# Mutations in a nanobody designed against Nocardia immunity protein 35

Target, immunity protein 35 of a Nocardia polymorphic toxin system: MPELHNREQVERYLAEIFSPNRTYQMLEFPHGWVCTPTLTQEEIAAGQDVGLTKLAVDSRTGTVIEYPSWAPEMVAEDYIEAMQTGRPPIGRQVYPRQWRVTYRRMQETPETIEYRVTVESQAQPPEPSEEYPLLINKQTLTYQGTGHLAGIVLAWAEMQSSRDGTWPEQGTFEE

Starting nanobody, numbered sequentially along the chain: DVQLQASGGGSVQAGGSLRLSCVASQNIFTLKFLGWYRQVPGSQRERVALIFSGDIEYAGSVEGRFTISRDNAKNSIYLQMNNLKPEDSAVYYCRAVSGGDYWGQGTQVTVSS

This is the structural model for those sequences.
């Protein structure tokens, strides 16, 4: 686990996890940091500063939680209380990734593609894993099925098909 | 279930601008993928812009002209479209993914030369 005791360490950590070109305004609290992305003038002119989320970084564990556009002090207060009481924080954990997802092509026609999807928990203790078929309509980018993270699998597979010109034979990602 | 309502389409002359909006029925900061797609009748739906996990990607044909953004407080995503060309004419769909995959109803953009 990297050291997260100062702004430089935290900024490097976030650059490795997220975008390497992003800087942050930071509020330190006991055992953590609240990080607000610093936007370029072009991004501000495009309105990207409206509703900007904030990140809570736990300096002991390296856990990163995304919060709504709250005041940094409110983010810190929620995180501190959540950790003290054992309740989940109101924000959403964005690091470490909680699921490992693998998809493998089973068959493809001009109109459809079917994947076998495996979703494995990386939590401790692990949540139940799942395996299911995913049938995608390539024309409409819709799918049949109710498997966990099915929509994200479609999104990843479609993104690769746009880059490569063909739908992938297989893929893996962490979520 | 996430419900998406798209708006902001219309007719504009080449070189013009439009801003599309998409309102989600739940807090979008929990959604993994947020994006805009477009489709011309008889063609495959194509990705225009995507936000995922802090990263933003654009189709090459729109990079530098279109900007995707989100406003978590209003449960909304936007597509600012500048310097529009006739080949940008299409129905534009917003998309949100959080385990399930959700699409807006579409909003027509027509760019005349």
């Amino acid at each position: 686990m990297p050291e997260l005791h100062n702004r430089e360490q935290v900024e490097r950590y976030l650059a490795e996890i997220f975008s390497p070109n992003r800087t942050y305004q930071m509020l330190e609290f006991p055992h953590g940091w609240v990080c607000t992305p610093t936007l370029t003038q072009e991004e501000i002119a495009a309105g990207q500063d409206v509703g900007l989320t904030k990140l809570a970084v736990d300096s002991r564990t390296g856990t990163v939680i995304e919060y709504p556009s709250w005041a940094p002090e409110m983010v810190a207060e929620d995180y501190i209380e959540a950790m003290q009481t054992g309740r989940p924080p109101i924000g959403r954990q964005v690091y470490p990734r909680q699921w490992r997802v693998t998809y493998r092509r089973m068959q493809e026609t001009p109109e459809t593609i079917e994947y076998r999807v495996t979703v494995e928990s990386q939590a401790q203790p692990p949540e139940p894993s799942e395996e299911y078929p995913l049938l995608i309509n390539k024309q409409t980018l819709t799918y049949q099925g109710t498997g966990h993270l099915a929509g994200i699998v479609l999104a990843w597979a479609e993104m690769q098909s746009s880059r490569d010109g063909t739908w992938p034979e297989q893929g893996t990602f962490e979520e | 279930d996430v419900q998406l309502q798209a708006s902001g389409g219309g007719s504009v002359q080449a070189g013009g601008s439009l801003r599309l909006s998409c309102v989600a029925s739940q807090n979008i900061f929990t959604l993994k993928f947020l994006g805009w797609y477009r489709q011309v009748p008889g063609s495959q739906r194509e990705r225009v812009a995507l936000i995922f996990s802090g990263d933003i990607e654009y189709a090459g044909s729109v990079e530098g002209r279109f900007t995707i953004s989100r406003d978590n407080a209003k449960n909304s995503i936007y597509l600012q479209m500048n310097n529009l060309k006739p080949e940008d004419s299409a129905v534009y769909y917003c998309r949100a993914v959080s385990g399930g995959d959700y699409w807006g109803q579409g909003t027509q953009v027509t760019v005349s030369s």

All structures and binding effects described here were computed, and none was measured experimentally.

## Round 1: F29T/K32P/G99H

F29T/K32P/G99H was predicted to bind far worse than the starting design, which remained the reference. In CDR1, Phe29 had rested against target Pro68 and Gly91, while Lys32 had touched target Ile152 and formed a salt bridge with Glu175. Gly99 in CDR3 had only grazed the target. The mutant could not be placed reliably, so the loss could not be traced to any one mutation.

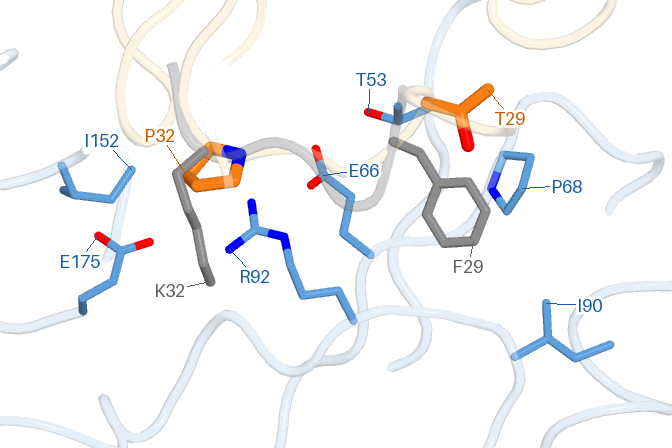
F29T and K32P near target Pro68, Arg92, Ile152 and Glu175, with old side chains in gray, new ones in orange and target residues in blue. In every panel, a dashed line is a polar contact in that particular model; the text counts only contacts that most of the models share.

## Round 2: L31F/K32P/E57F

The calculation showed no clear preference between L31F/K32P/E57F and the reference, which was kept. Pro32 gave up the salt bridge to target Glu175 and lay against Arg92. In CDR2, Phe57 exchanged a salt bridge to target Arg163 for nonpolar contact with Met159, while neither residue at binder position 31 engaged the target consistently. A new salt bridge from framework Arg47 to target Glu158 may have offset some losses. Proline at position 32 was thus tolerated in this combination.

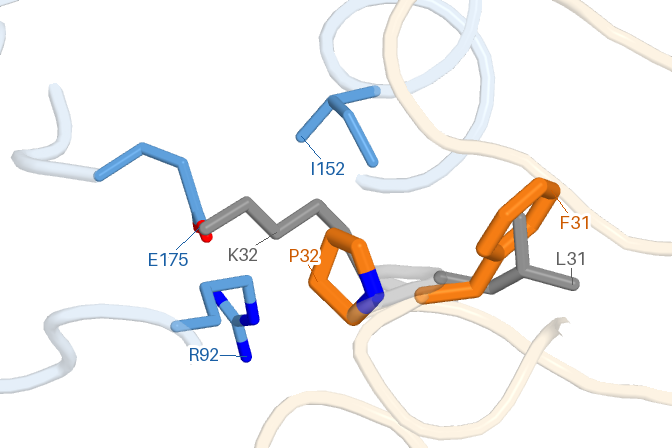
K32P and L31F, shown with target Arg92, Ile152 and Glu175.

## Round 3: T30K/K32G

The predicted effect of T30K/K32G was negative. Binder Thr30 had leaned on target Arg92, whereas Lys30 hydrogen-bonded to the Ile90 backbone. Gly32 lost the contacts with target Ile152 and Glu175 and scarcely reached Arg92. Framework Tyr37 and Trp103 also lost their hydrogen bonds to the target, but that had happened in round 2 without a net penalty. Poorer CDR1 packing, or the flexibility of glycine, was a more plausible cause.

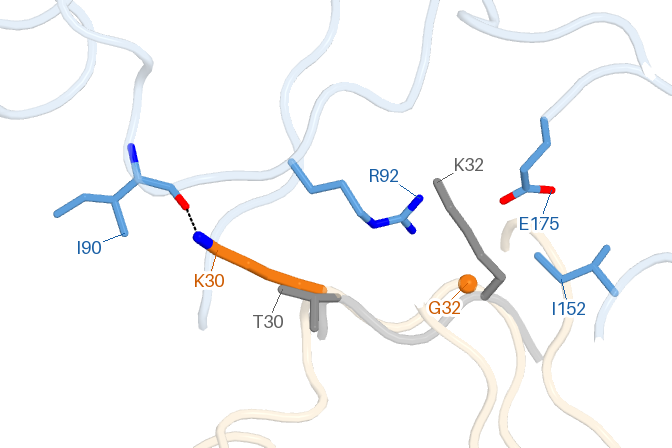
K32G and T30K beside target Ile90, Arg92, Ile152 and Glu175.

## Round 4: F52L/G99Y

F52L/G99Y was expected to reduce affinity. Phe52 in CDR2 had covered Trp156 and Met159 on a target helix, and binder Gly99 had sat close to target Tyr143, Ala150 and Gly151. No dependable binding geometry emerged for the mutant. Leucine may have covered the helix less well than an aromatic ring, or tyrosine may have crowded the space around position 99.

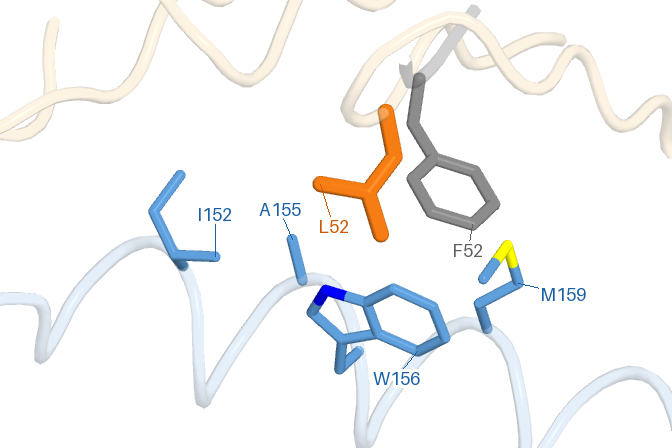
F52L with target Ile152, Ala155, Trp156 and Met159.

## Round 5: S53R/G99P

S53R/G99P was favored by the calculation and became the reference. Ser53 in CDR2 had made no lasting contact, but the longer arginine reached the target's acidic C-terminus, forming a salt bridge with Glu175 and a hydrogen bond to the Glu174 backbone. These apparently outweighed its proximity to the like-charged target Arg97. Binder Pro99 only brushed target Gly151. The contacts pointed to Arg53 as the source of the gain, although it was not tested alone.

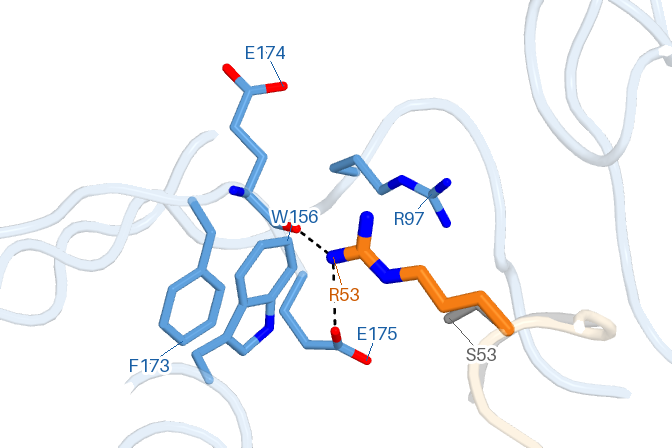
S53R among target Arg97, Glu174 and Glu175.

## Round 6: L50F/D101Y

L50F/D101Y was predicted to bind worse than the new reference. Binder Phe50 touched target Met159, as leucine had. In CDR3, Tyr101 kept contact with target Tyr143 and traded Gly151 for Thr142. Binder Tyr37 and Arg95 gained polar interactions with target Glu158, but framework Gln44 and Arg45 lost their hydrogen bonds to the backbone of target Lys138 and Gln139. The larger rings may have shifted the framework away from that loop.

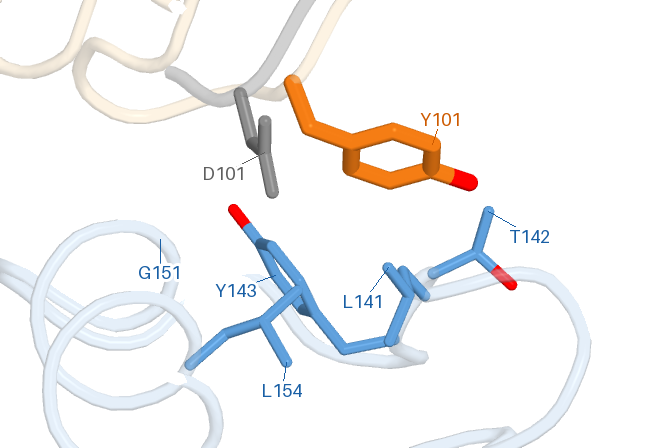
D101Y near target Thr142, Tyr143 and Gly151.

## Round 7: F29R/R53I

A strongly negative effect was predicted for F29R/R53I, and the modelled placement of the binder became uncertain. One mutation put a charge where Phe29 had lain against target Tyr67 and Pro68. The other removed the arginine that had paired with target Glu175. Either could have been costly, but this large loss and that of round 1 both involved replacing Phe29, suggesting that its ring helped anchor CDR1.

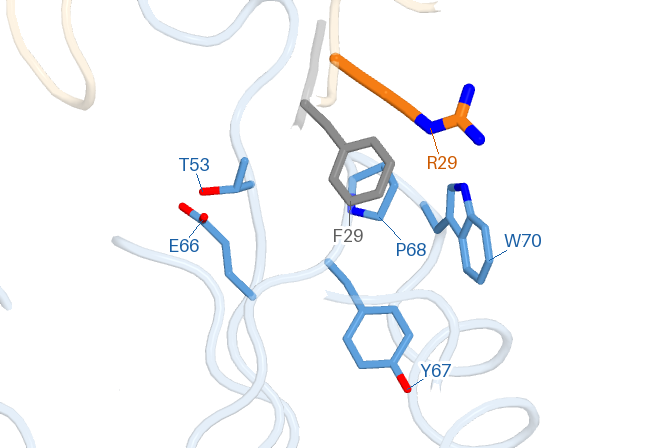
F29R with target Thr53, Glu66, Tyr67 and Pro68.

## Round 8: L31M/F52Y/D101Q

L31M/F52Y/D101Q was expected to enhance affinity and was carried forward as the reference. Binder Tyr52 kept an aromatic ring against target Trp156 and added a hydrogen bond to it. Gln101 stayed beside target Tyr143 and hydrogen-bonded to the Leu141 backbone, plausibly because an amide can donate to a carbonyl oxygen whereas a charged aspartate cannot. Binder Met31 made only marginal contact with target Arg92. Framework Tyr37 also regained its hydrogen bond to target Glu158.

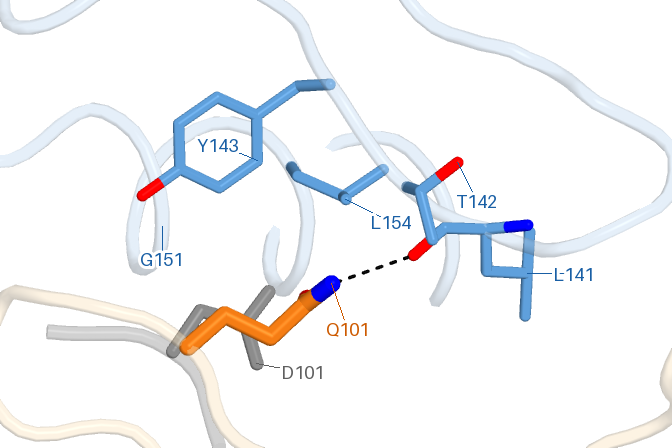
D101Q alongside target Leu141, Thr142 and Tyr143.

## Round 9: Y52T/V97T

The calculation strongly disfavored Y52T/V97T. Binder Thr52 lost both the packing and the hydrogen bond with target Trp156, retaining only a faint contact with Met159. In CDR3, Thr97 touched target Gly151 and Ile152 just as valine had, but placed a hydroxyl in a largely nonpolar spot. Binder Arg53 also lost its bond to the target Glu174 backbone. Both the uncovered tryptophan and the cost of burying a polar group could have contributed.

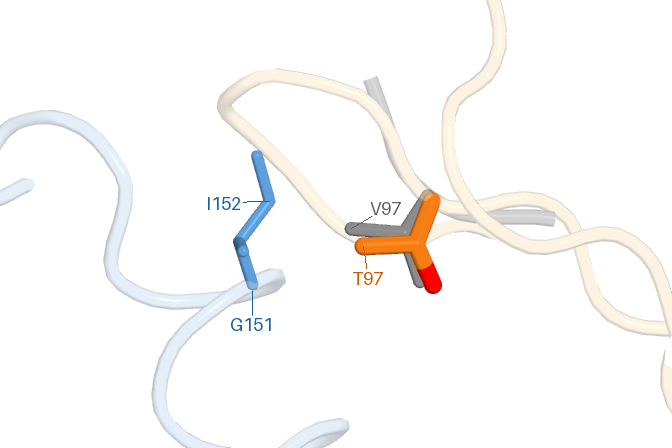
V97T against target Gly151 and Ile152.

## Round 10: D55G/P99G

The predicted effect of D55G/P99G was positive, and this design became the reference. Binder Pro99 had touched target Leu149 and shared a backbone hydrogen bond with Gly151. The restored glycine bonded through its backbone to both Ala150 and Gly151, perhaps helped by the amide hydrogen that proline lacks. In CDR2, Gly55 gave up only a marginal contact with target Ser19, so any benefit from it was probably indirect. Binder Tyr52 now hydrogen-bonded to target Arg163, and Phe29 reached target Gly91.

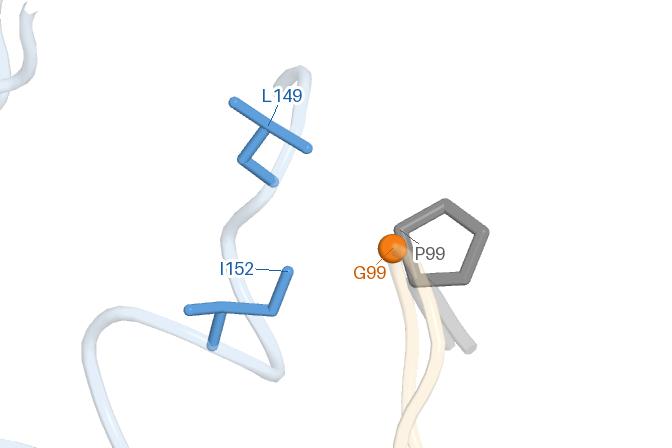
P99G near target Leu149 and Ile152.

## Round 11: E57D/R95K/G99T

E57D/R95K/G99T was predicted to bind about as well as the reference and was not adopted. The shorter binder Asp57 still paired with target Arg163, while Lys95 met target Ala155 more loosely than arginine had. Thr99 preserved the backbone bonds to target Ala150 and Gly151 and added contact with Leu149. Position 99 therefore seemed able to accept a small side chain while keeping its main-chain interactions.

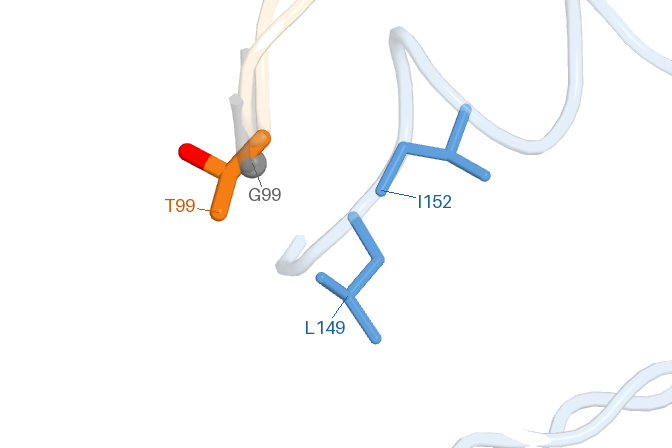
G99T beside target Leu149 and Ile152.

## Round 12: L50I/Q101K

L50I/Q101K was expected to reduce affinity sharply. Binder Ile50 failed to hold the contact that leucine had made with target Met159, possibly because it branches closer to the backbone. Lys101 remained against target Tyr143, but its hydrogen bond went to the backbone of that residue instead of Leu141. Binder Phe29 also lost touch with target Gly91. The result suggested that similar size or bonding capacity was not enough without the same geometry.

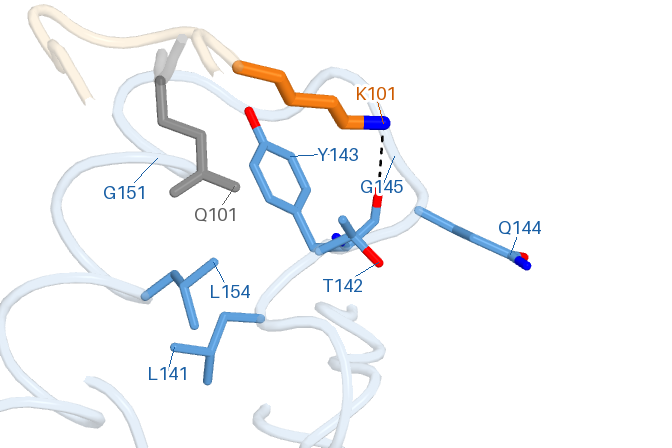
Q101K with target Leu141, Thr142, Tyr143 and Gln144.

## Round 13: Y52F/Q101D

Y52F/Q101D, which reversed two mutations from round 8, was disfavored by the calculation. Binder Phe52 still covered target Trp156 and Met159 but had no hydroxyl for Arg163. Asp101 still met target Tyr143 but lost the bond to the Leu141 backbone. Since packing at both sites largely survived and Met31 was retained, the comparison supported a role for one or both of these hydrogen bonds.

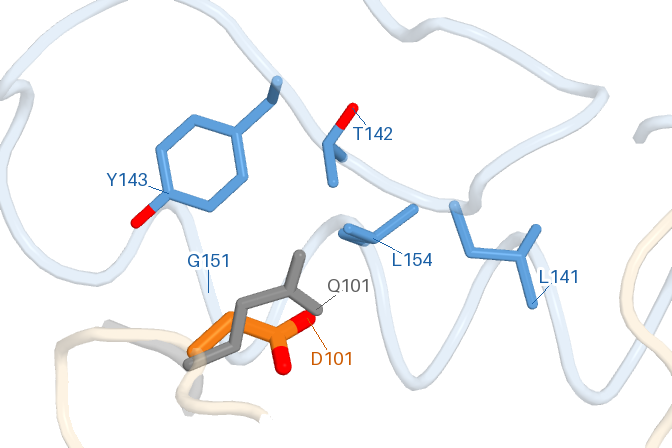
Q101D near target Leu141 and Tyr143.

## Round 14: T30Q/V97L

T30Q/V97L was predicted to bind much worse. Binder Gln30, like threonine, only skimmed target Arg92. Leu97 kept contact with target Gly151 but lost Ile152, and framework Tyr37 came away from target Glu158, which paired with binder Arg47 instead. Together with round 9, this suggested that the site suited valine's compact, nonpolar shape, although neither replacement was examined alone.

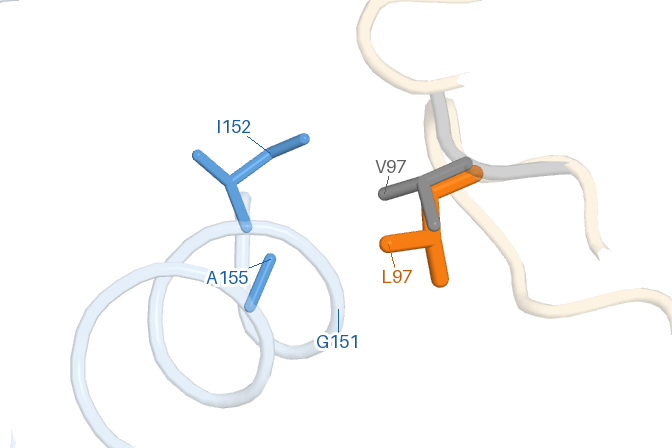
V97L with target Gly151, Ile152 and Ala155.

## Round 15: F33M/I56Y/Q101Y

A negative effect was predicted for F33M/I56Y/Q101Y. In CDR1, Met33 retained contact with target Ala155 but not Trp156. Binder Tyr56 lay more firmly against target Gln48 than isoleucine had. Tyr101 spread across target Tyr143, Gly151, Leu154 and Ala155, at the expense of the hydrogen bond to Leu141. Binder Tyr52 also lost target Met159 and Arg163, bonding to Trp156 instead. The added aromatic packing apparently did not make up for these losses.

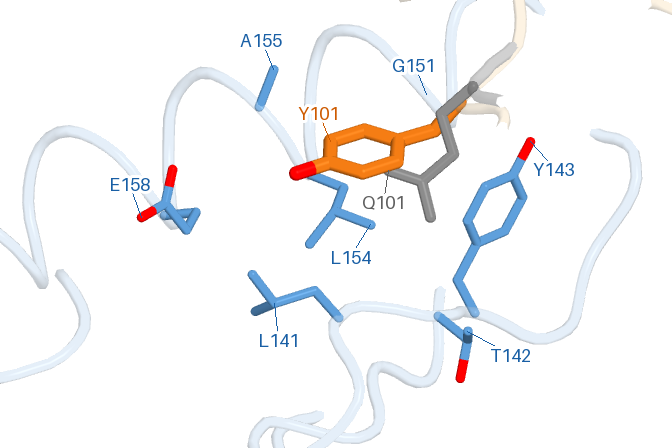
Q101Y among target Leu141, Tyr143, Gly151, Leu154 and Ala155.

## Round 16: F33H/Y58H

The calculation disfavored F33H/Y58H. Like methionine in the previous round, binder His33 touched target Ala155 but lost Trp156. His58 in CDR2 gave up only a slight contact with target Gln48. The smaller, more polar ring at position 33 was therefore the likelier cause.

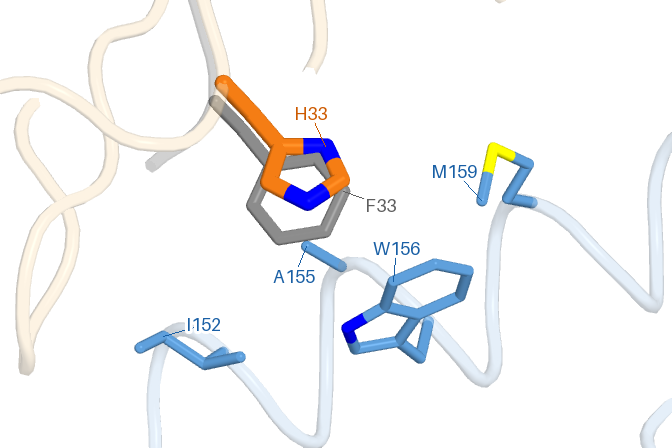
F33H near target Ala155 and Trp156.

## Round 17: K32R/G100P

K32R/G100P left predicted affinity essentially unchanged, and the reference was kept. Binder Arg32 reproduced the contacts of lysine, including the salt bridge to target Glu175 and the close approach to the like-charged Arg92. Pro100 in CDR3 stayed at the fringe of the interface. Neighboring Gly99 exchanged its backbone bond to target Ala150 for one to Ile152, with no evident net benefit.

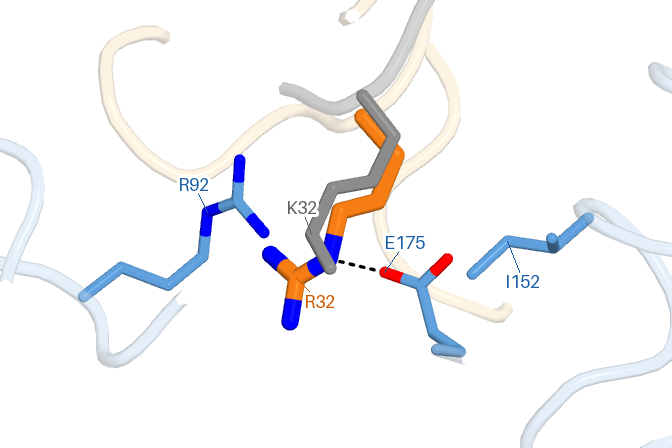
K32R with target Arg92, Ile152 and Glu175.

## Final design

The best design was that of round 10, carrying L31M/F52Y/S53R/D55G/D101Q, with position 99 back at its original glycine. It was predicted to bind far better than the starting nanobody, and its modelled interface was of moderate confidence.

Final sequence: DVQLQASGGGSVQAGGSLRLSCVASQNIFTMKFLGWYRQVPGSQRERVALIYRGGIEYAGSVEGRFTISRDNAKNSIYLQMNNLKPEDSAVYYCRAVSGGQYWGQGTQVTVSS

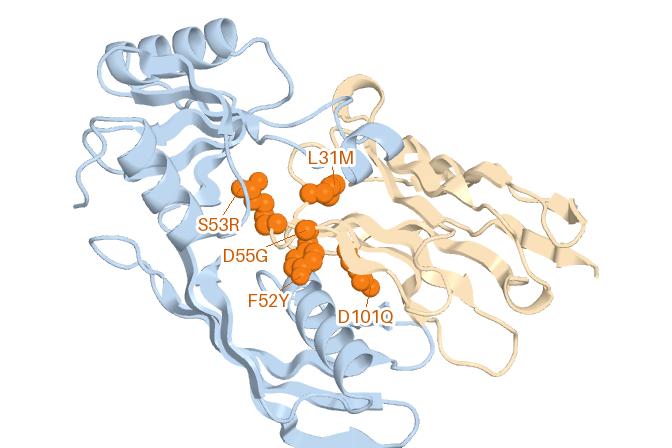
The whole final complex, with the target in pale blue, the binder in pale orange and side chains that differ from the start as orange spheres.

## What the predictions favored against this target

Because mutations were always combined, preferences at single positions were inferences. Much of the interface lay along the target helix from Ala150 to Arg163. Here the predictions favored closely fitting hydrophobic binder residues: Val97 against Gly151 and Ile152, Phe33 against Ala155 and Trp156, and Leu50 against Met159. Tyrosine was preferred at binder position 52, where it covered Trp156 and Met159 and offered a hydroxyl to Arg163. Outside this helix, binder Phe29 supplied an aromatic contact around target Tyr67 and Pro68.

The exposed target backbone favored hydrogen-bonding partners. Binder Gln101 and the unmutated framework residues Gln39, Arg45 and Trp103 engaged target Gln139 to Leu141, while glycine or threonine at binder position 99 allowed main-chain bonds to Ala150 and Gly151.

Charge pairing appeared more flexible. Lysine or arginine at binder position 32 met target Glu175, and glutamate or aspartate at 57 met Arg163, yet one variant lost both pairs without a net predicted penalty. Binder Arg53 arrived with a predicted gain, but its contacts were not prominent in the final model.

The calculations disfavored designs that replaced binder Phe29, Phe33, Leu50 or Val97, even conservatively, as well as those with a nonaromatic residue at 52, a large aromatic residue at 99, or tyrosine, lysine or aspartate in place of Gln101.